The target is a cytidylyltransferase from Pseudomonadota. Its binding site is a patch of helices and adjoining loops, and the binder is a nanobody (VHH). The structures, and whether each change helps or hurts binding, are computed predictions that no measurement has confirmed.

Target sequence: MSEGVVIVKVIIPARGGSKGVPGKNIKKLNGVPLLAYPIISAHMTKGITEVFVSTDDEEIKEVALNHDAQVIDRPSEFAQDHSLDIDVMRHAVEYLNDYDDIVQLRATTPMVKPHVLDDVIEYFLIHKGCTSLRSAHESPETAYKSFKLNEIYWGGLFDGQMEDAYDDYYNLPRQLLPKTYNPNGYVDIIRPKHFMSNDNLHGDKMLAYVTPYAHEVDTLDDFKILEAINDNNRA

Starting nanobody: QVQLQESGGGLVQPGGSLRLSCAASGFIIDDAYHRWYRQAPGEEREFVAFINQRSDSTNYADSVKGRFTISRDNGKNTLYLQMNSLKPEDTAVYFCVAYFEDASSSWGQGTQVTVSS

Residues are numbered sequentially along each chain, not by an antibody scheme. The site includes a helix carrying Tyr37, Ile40, His43 and Met44, the loop from Thr45 to Thr49, and nearby Asp68. In the starting design, the binder's Tyr33, Tyr99 and Ala103 lie against the helix. Its Arg35, Phe47, Phe50 and Asn59 meet the loop, while its Arg45, Tyr99 and Trp107 make polar contacts with Asp68. Each mutant is built on, and compared with, the best binder so far, called the working design.

Tyr99Asn/Phe100Tyr ranks far lower than the starting design. In CDR3, Tyr99 rests on target Ile40, His43 and Met44 and hydrogen-bonds to Asp68, whereas Phe100 only grazes the helix. The mutant cannot be placed reliably on the target. Asparagine is probably too short to cover the helix and reach Asp68, though the second swap may also contribute.

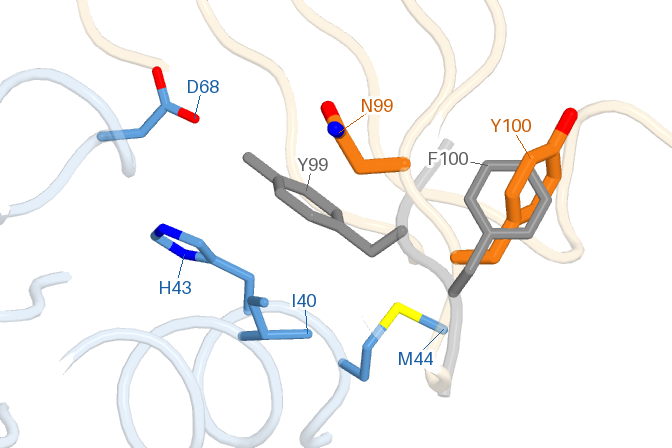
Tyr99Asn/Phe100Tyr, with old side chains in gray, new ones in orange, and target Ile40, His43, Met44 and Asp68 in blue. Throughout, dashed lines are the polar contacts of just the one model drawn; the description keeps to bonds found in a majority of the models.

For Tyr99Ser/Phe100Tyr, predicted binding is sharply reduced, again without a dependable model of the complex. Serine keeps a hydroxyl but lacks the ring that carries it out to target Asp68. This suggests a need for the whole tyrosine, although Phe100Tyr is common to both mutants and cannot be excluded.

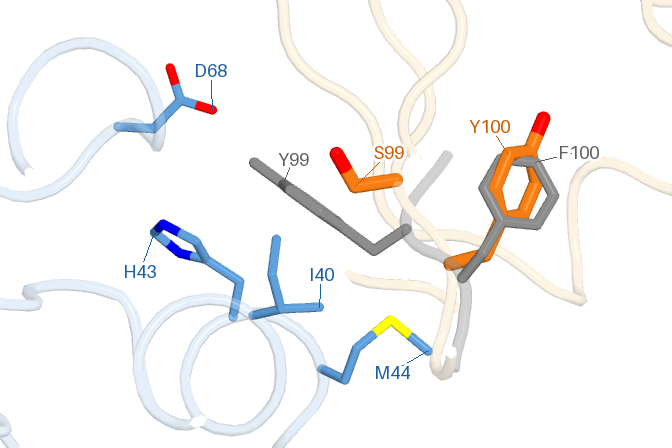
Tyr99Ser/Phe100Tyr beside target Ile40, His43, Met44 and Asp68.

Tyr33Asn/Ala103Leu is computed to be strongly unfavorable. In CDR1, Tyr33 lies against target Met44, and Asn33 trades that packing for a hydrogen bond to the Met44 backbone. Leu103 meets target Tyr37 and Ile40, just as alanine does. Lost aromatic cover over the methionine could be the cost, as could extra bulk at position 103.

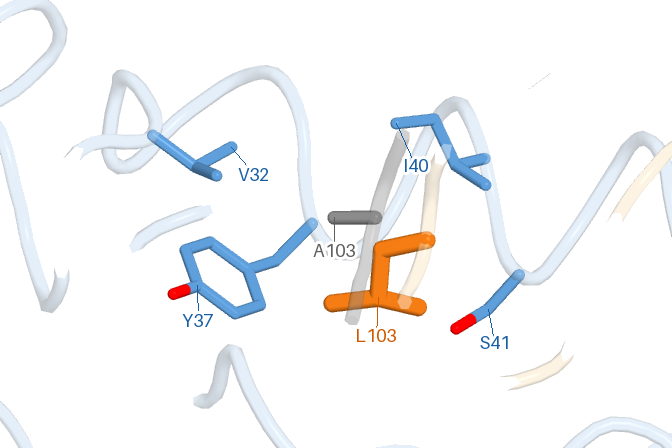
Ala103Leu among target Val32, Tyr37, Ile40 and Ser41.

Ile28Ala/Gln53Ala/Ser104Thr comes out far behind in the prediction. The nanobody docks differently, with Ala53 in CDR2 against target Met44 and making a backbone-to-backbone hydrogen bond with His43, where Gln53 has no lasting contact. Position 104 loses its light touch on target Ile40, and position 28 stays out of contact. The new contacts appear not to make up for leaving the original arrangement.

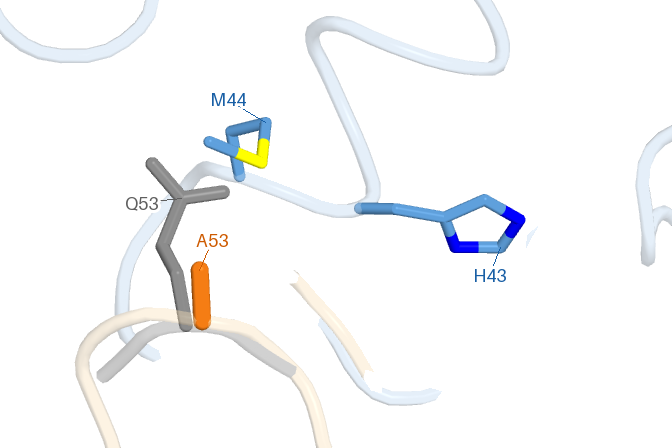
Gln53Ala near target His43 and Met44, with the old binder superimposed on the new pose.

Ile28Glu/Ser105Leu ranks higher and becomes the working design. Ser105 in CDR3 merely brushes target Asp68, while leucine reaches Ile40 and His67. Covering these side chains with a larger nonpolar group is a plausible source of the gain. Position 28 has no stable target contact before or after, but the swaps are not tested separately.

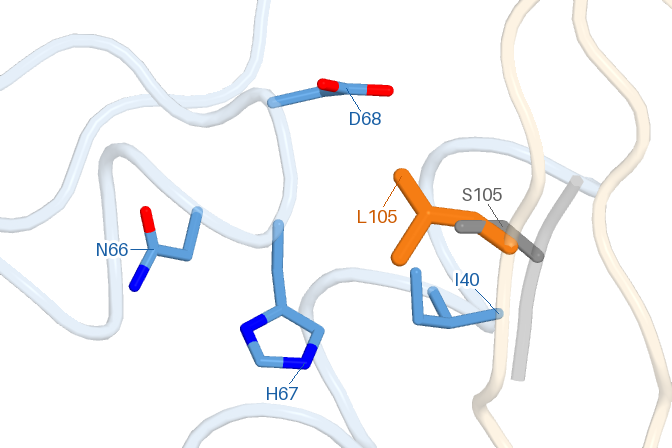
Ser105Leu with target Ile40, Asn66, His67 and Asp68.

The predicted effect of His34Leu/Ser104Thr is strongly negative. Neither histidine nor leucine at position 34 holds a target contact. The binder shifts to another pose, in which position 104 leaves target Ile40, lies against Asn230 and Asn233, and hydrogen-bonds to Arg234, near the target's C-terminus. These contacts describe the move but do not explain what causes it.

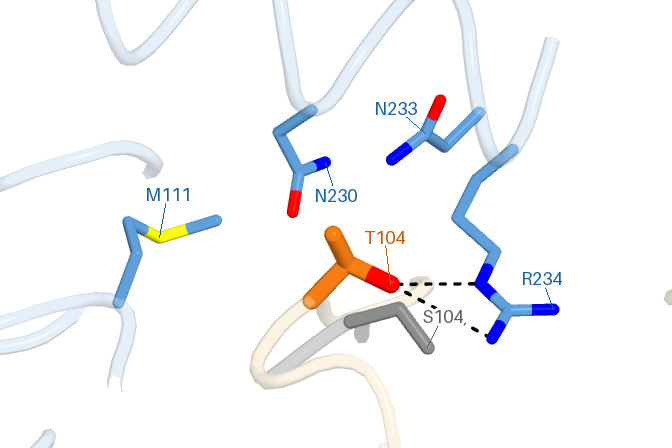
Ser104Thr near target Met111, Asn230, Asn233 and Arg234, with the old binder superimposed on the new pose.

With Phe50Leu/Glu101Phe, predicted binding is greatly reduced. Phe50 in CDR2 spans target Met44, Thr45 and Lys46, where the helix runs into the loop, and Glu101 only skims Met44. No trustworthy pose emerges for the mutant. Leucine may be a poor substitute for the flat ring, and replacing a charge with a bulky hydrophobic group could also disturb CDR3.

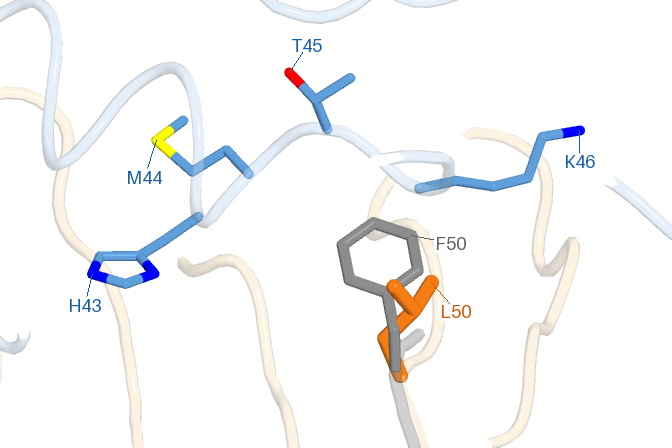
Phe50Leu, overlaid on the earlier pose, beside target His43, Met44, Thr45 and Lys46.

Asn52Ser/Ser57Asp/Ser104Thr comes out ahead in the prediction, and all three swaps are carried forward. The contacts change too little to explain why. Position 52 stays clear of the target, and Thr104 adds a faint touch on target Val32 to the one on Ile40. Asp57, like serine, only grazes target Lys46, though its negative charge may suit that lysine. Ser104Thr, present in two rejected mutants, is evidently acceptable in this combination.

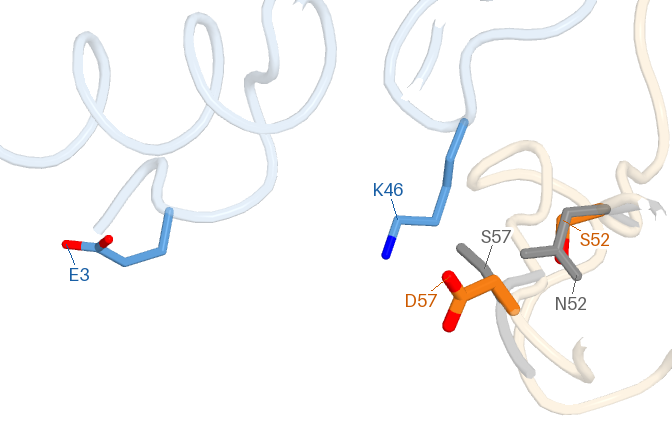
Ser57Asp and Asn52Ser with target Glu3 and Lys46.

His34Leu/Leu105Asn is computed to be favorable and takes over as the working design. Before the swap, Leu105 sits against target Ile40, His67 and Asp68. Asn105 keeps the Ile40 contact and hydrogen-bonds to Asp68 and the Asn66 backbone, so a compact amide seems to match this partly polar spot better than a hydrocarbon does. Leu34 makes no steady target contact, but an indirect contribution remains possible.

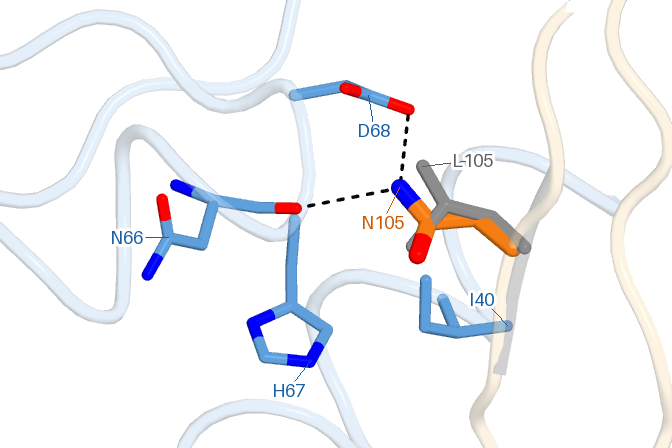
Leu105Asn among target Ile40, Asn66, His67 and Asp68.

Tyr33Asp/Phe100Arg ranks far lower than this new working design. Both swaps replace an aromatic ring near target Met44 with a charge: Tyr33 packs against the methionine, and Phe100 touches it lightly. The mutant's placement is too uncertain to give contacts, but charged groups are likely to be poor partners for this nonpolar surface.

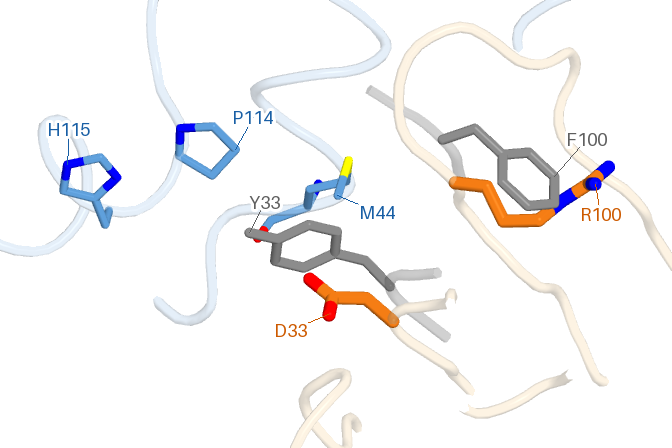
Tyr33Asp/Phe100Arg near target Met44, Pro114 and His115.

Phe50Val/Asp102Tyr/Thr104Gly has a large negative predicted effect and yields no reliable complex. Valine is probably too small to reproduce the contact of Phe50 with target Met44, Thr45 and Lys46. Asp102 and Thr104 have only marginal contacts, around target Val32, yet a bulky tyrosine and a flexible glycine could reshape CDR3. The three effects cannot be separated.

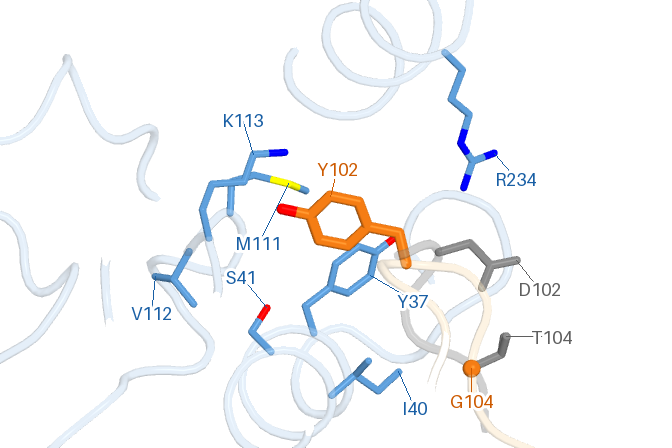
Asp102Tyr and Thr104Gly with target residues including Tyr37, Ile40, Ser41 and Lys113.

Phe50Trp/Asn105Tyr falls far behind in the prediction. Trp50 meets the same target residues as phenylalanine. Tyr105 keeps the contacts with target Ile40 and the Asn66 backbone, but it packs against and hydrogen-bonds to His67 and gives up the bond to Asp68. Elsewhere, binder Tyr33 gains contact with target Pro114, while binder Tyr99 loses Ile40 and both its packing and its hydrogen bond with Asp68. The larger rings may push Tyr99 out of place.

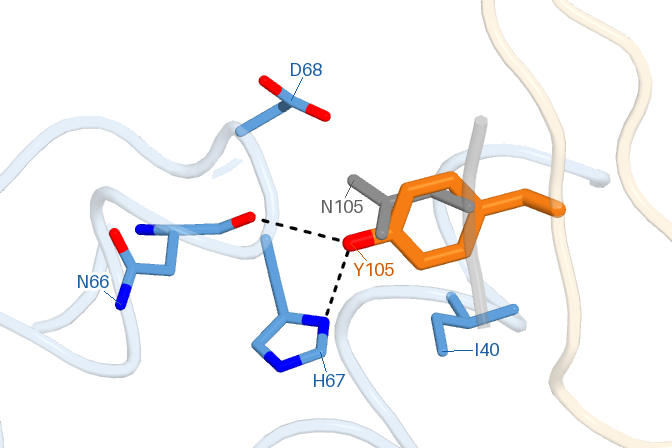
Asn105Tyr beside target Ile40, Asn66, His67 and Asp68.

Predicted binding is much reduced for Arg35Tyr/Glu101Ile. Arg35 lies along target His43 and hydrogen-bonds to the backbone of His43, Thr45 and Ile48, whereas Glu101 is peripheral. The mutant has no convincing docked position. Arginine's guanidinium can donate to several backbone carbonyls at once, a role that tyrosine's lone hydroxyl is unlikely to fill.

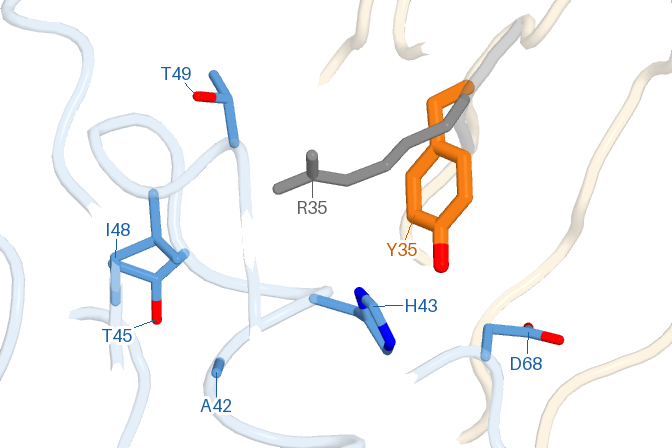
Arg35Tyr, overlaid on the earlier pose, near target His43, Thr45, Ile48 and Thr49.

Arg35Gln/Asp102Leu is computed to be highly unfavorable, and its pose is also unresolved. Glutamine can donate hydrogen bonds, but it is shorter than arginine and uncharged. Since Asp102 only brushes target Val32 and Tyr37, the loss of arginine's backbone bonds is the likelier cause, although neither Arg35 swap is tested alone.

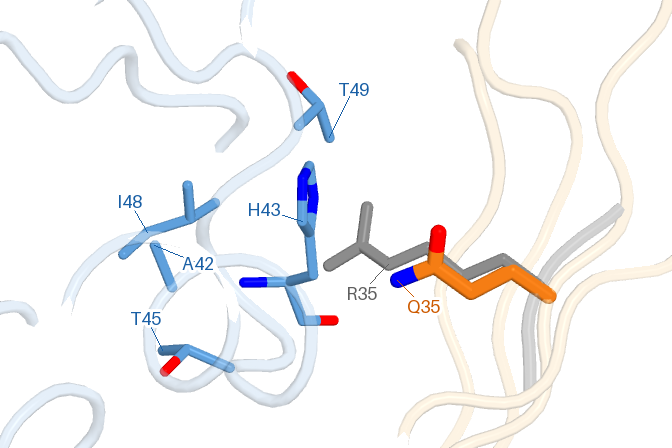
Arg35Gln, overlaid on the earlier pose, with target Ala42, His43, Thr45 and Ile48.

Ser52Ala/Arg54Gly/Asn105Leu ranks lower. Leu105 again rests on target Ile40, His67 and Asp68, without asparagine's hydrogen bonds to Asn66 and Asp68. Positions 52 and 54 have no persistent target contact in either design. Asparagine now leads leucine at position 105 in both directions of exchange, with different accompanying swaps, which strengthens the inference that its hydrogen bonds matter.

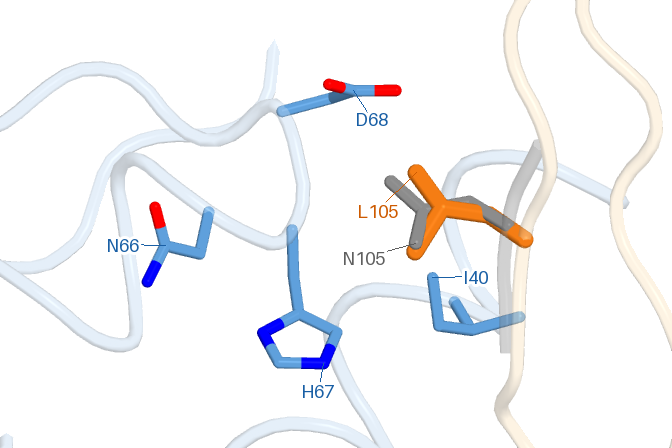
Asn105Leu with target Ile40, Asn66, His67 and Asp68.

For Thr58Leu/Phe100Leu, the predicted effect is negative. Both positions keep their glancing contacts, 58 with target Lys46 and 100 with Ile40 and Met44, so these do not account for the loss. Binder Asp57, however, now lies close to target Asp118, and repulsion between the two carboxylates may play a part.

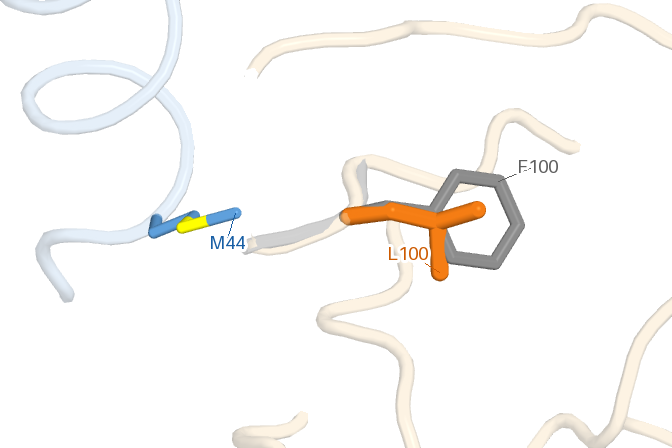
Phe100Leu next to target Met44.

Tyr99Gln/Ala103Lys comes out far behind in the prediction, with no well-defined pose. Glutamine lacks the ring that Tyr99 lays across target Ile40, His43 and Met44. Lysine brings a long, charged side chain to where Ala103 fits against target Tyr37 and Ile40. Either swap could spoil the fit of CDR3 on the helix.

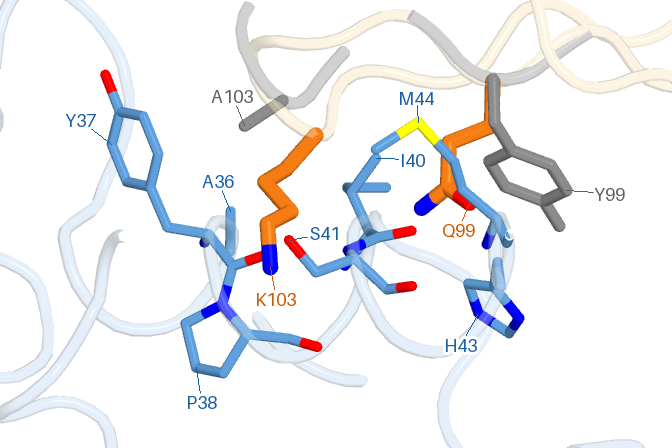
Tyr99Gln/Ala103Lys, overlaid on the earlier pose, along target Tyr37, Ile40, His43 and Met44.

The best design overall is the one produced by His34Leu/Leu105Asn. Relative to the start it carries Ile28Glu/His34Leu/Asn52Ser/Ser57Asp/Ser104Thr/Ser105Asn. It ranks far higher than the starting nanobody, and its interface is modelled with confidence.

Final nanobody: QVQLQESGGGLVQPGGSLRLSCAASGFEIDDAYLRWYRQAPGEEREFVAFISQRSDDTNYADSVKGRFTISRDNGKNTLYLQMNSLKPEDTAVYFCVAYFEDATNSWGQGTQVTVSS

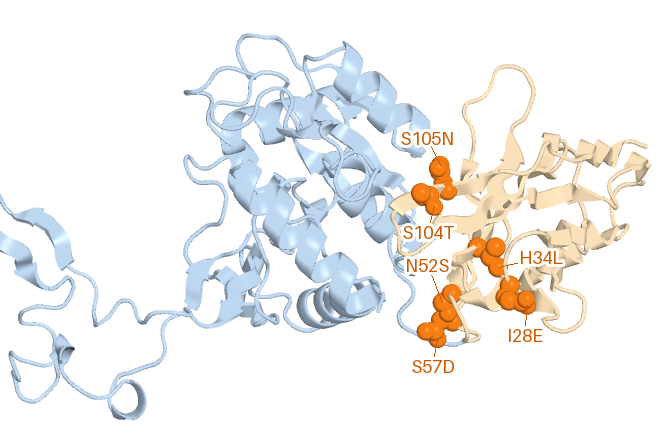
The final complex, with the target in pale blue, the binder in pale orange, and side chains that differ from the start as orange spheres.

Against this target, the predictions favor keeping the core of the interface and refining its edge. In the binder's core, they favor arginine at 35 to bond with the target backbone at His43, Thr45 and Ile48, and tyrosine at 99 to cover the helix and reach Asp68. They also favor the rings of Tyr33 and Phe50 around target Met44, and a small Ala103 against Tyr37 and Ile40. Binder Arg45, Phe47, Asn59 and Trp107 hold their contacts in the final model but are never varied. At the edge, the preferred residue at 105 is asparagine, which touches target Ile40 while hydrogen-bonding to Asn66 and Asp68.

The predictions disfavor small, polar or charged replacements for the core aromatics, the loss of Arg35, and added bulk at 103 or at 50 and 105 together. New contacts are a poor guide when they come with a shifted pose or lost Tyr99 contacts. Because every mutant combines swaps, each of these single-position preferences remains an inference.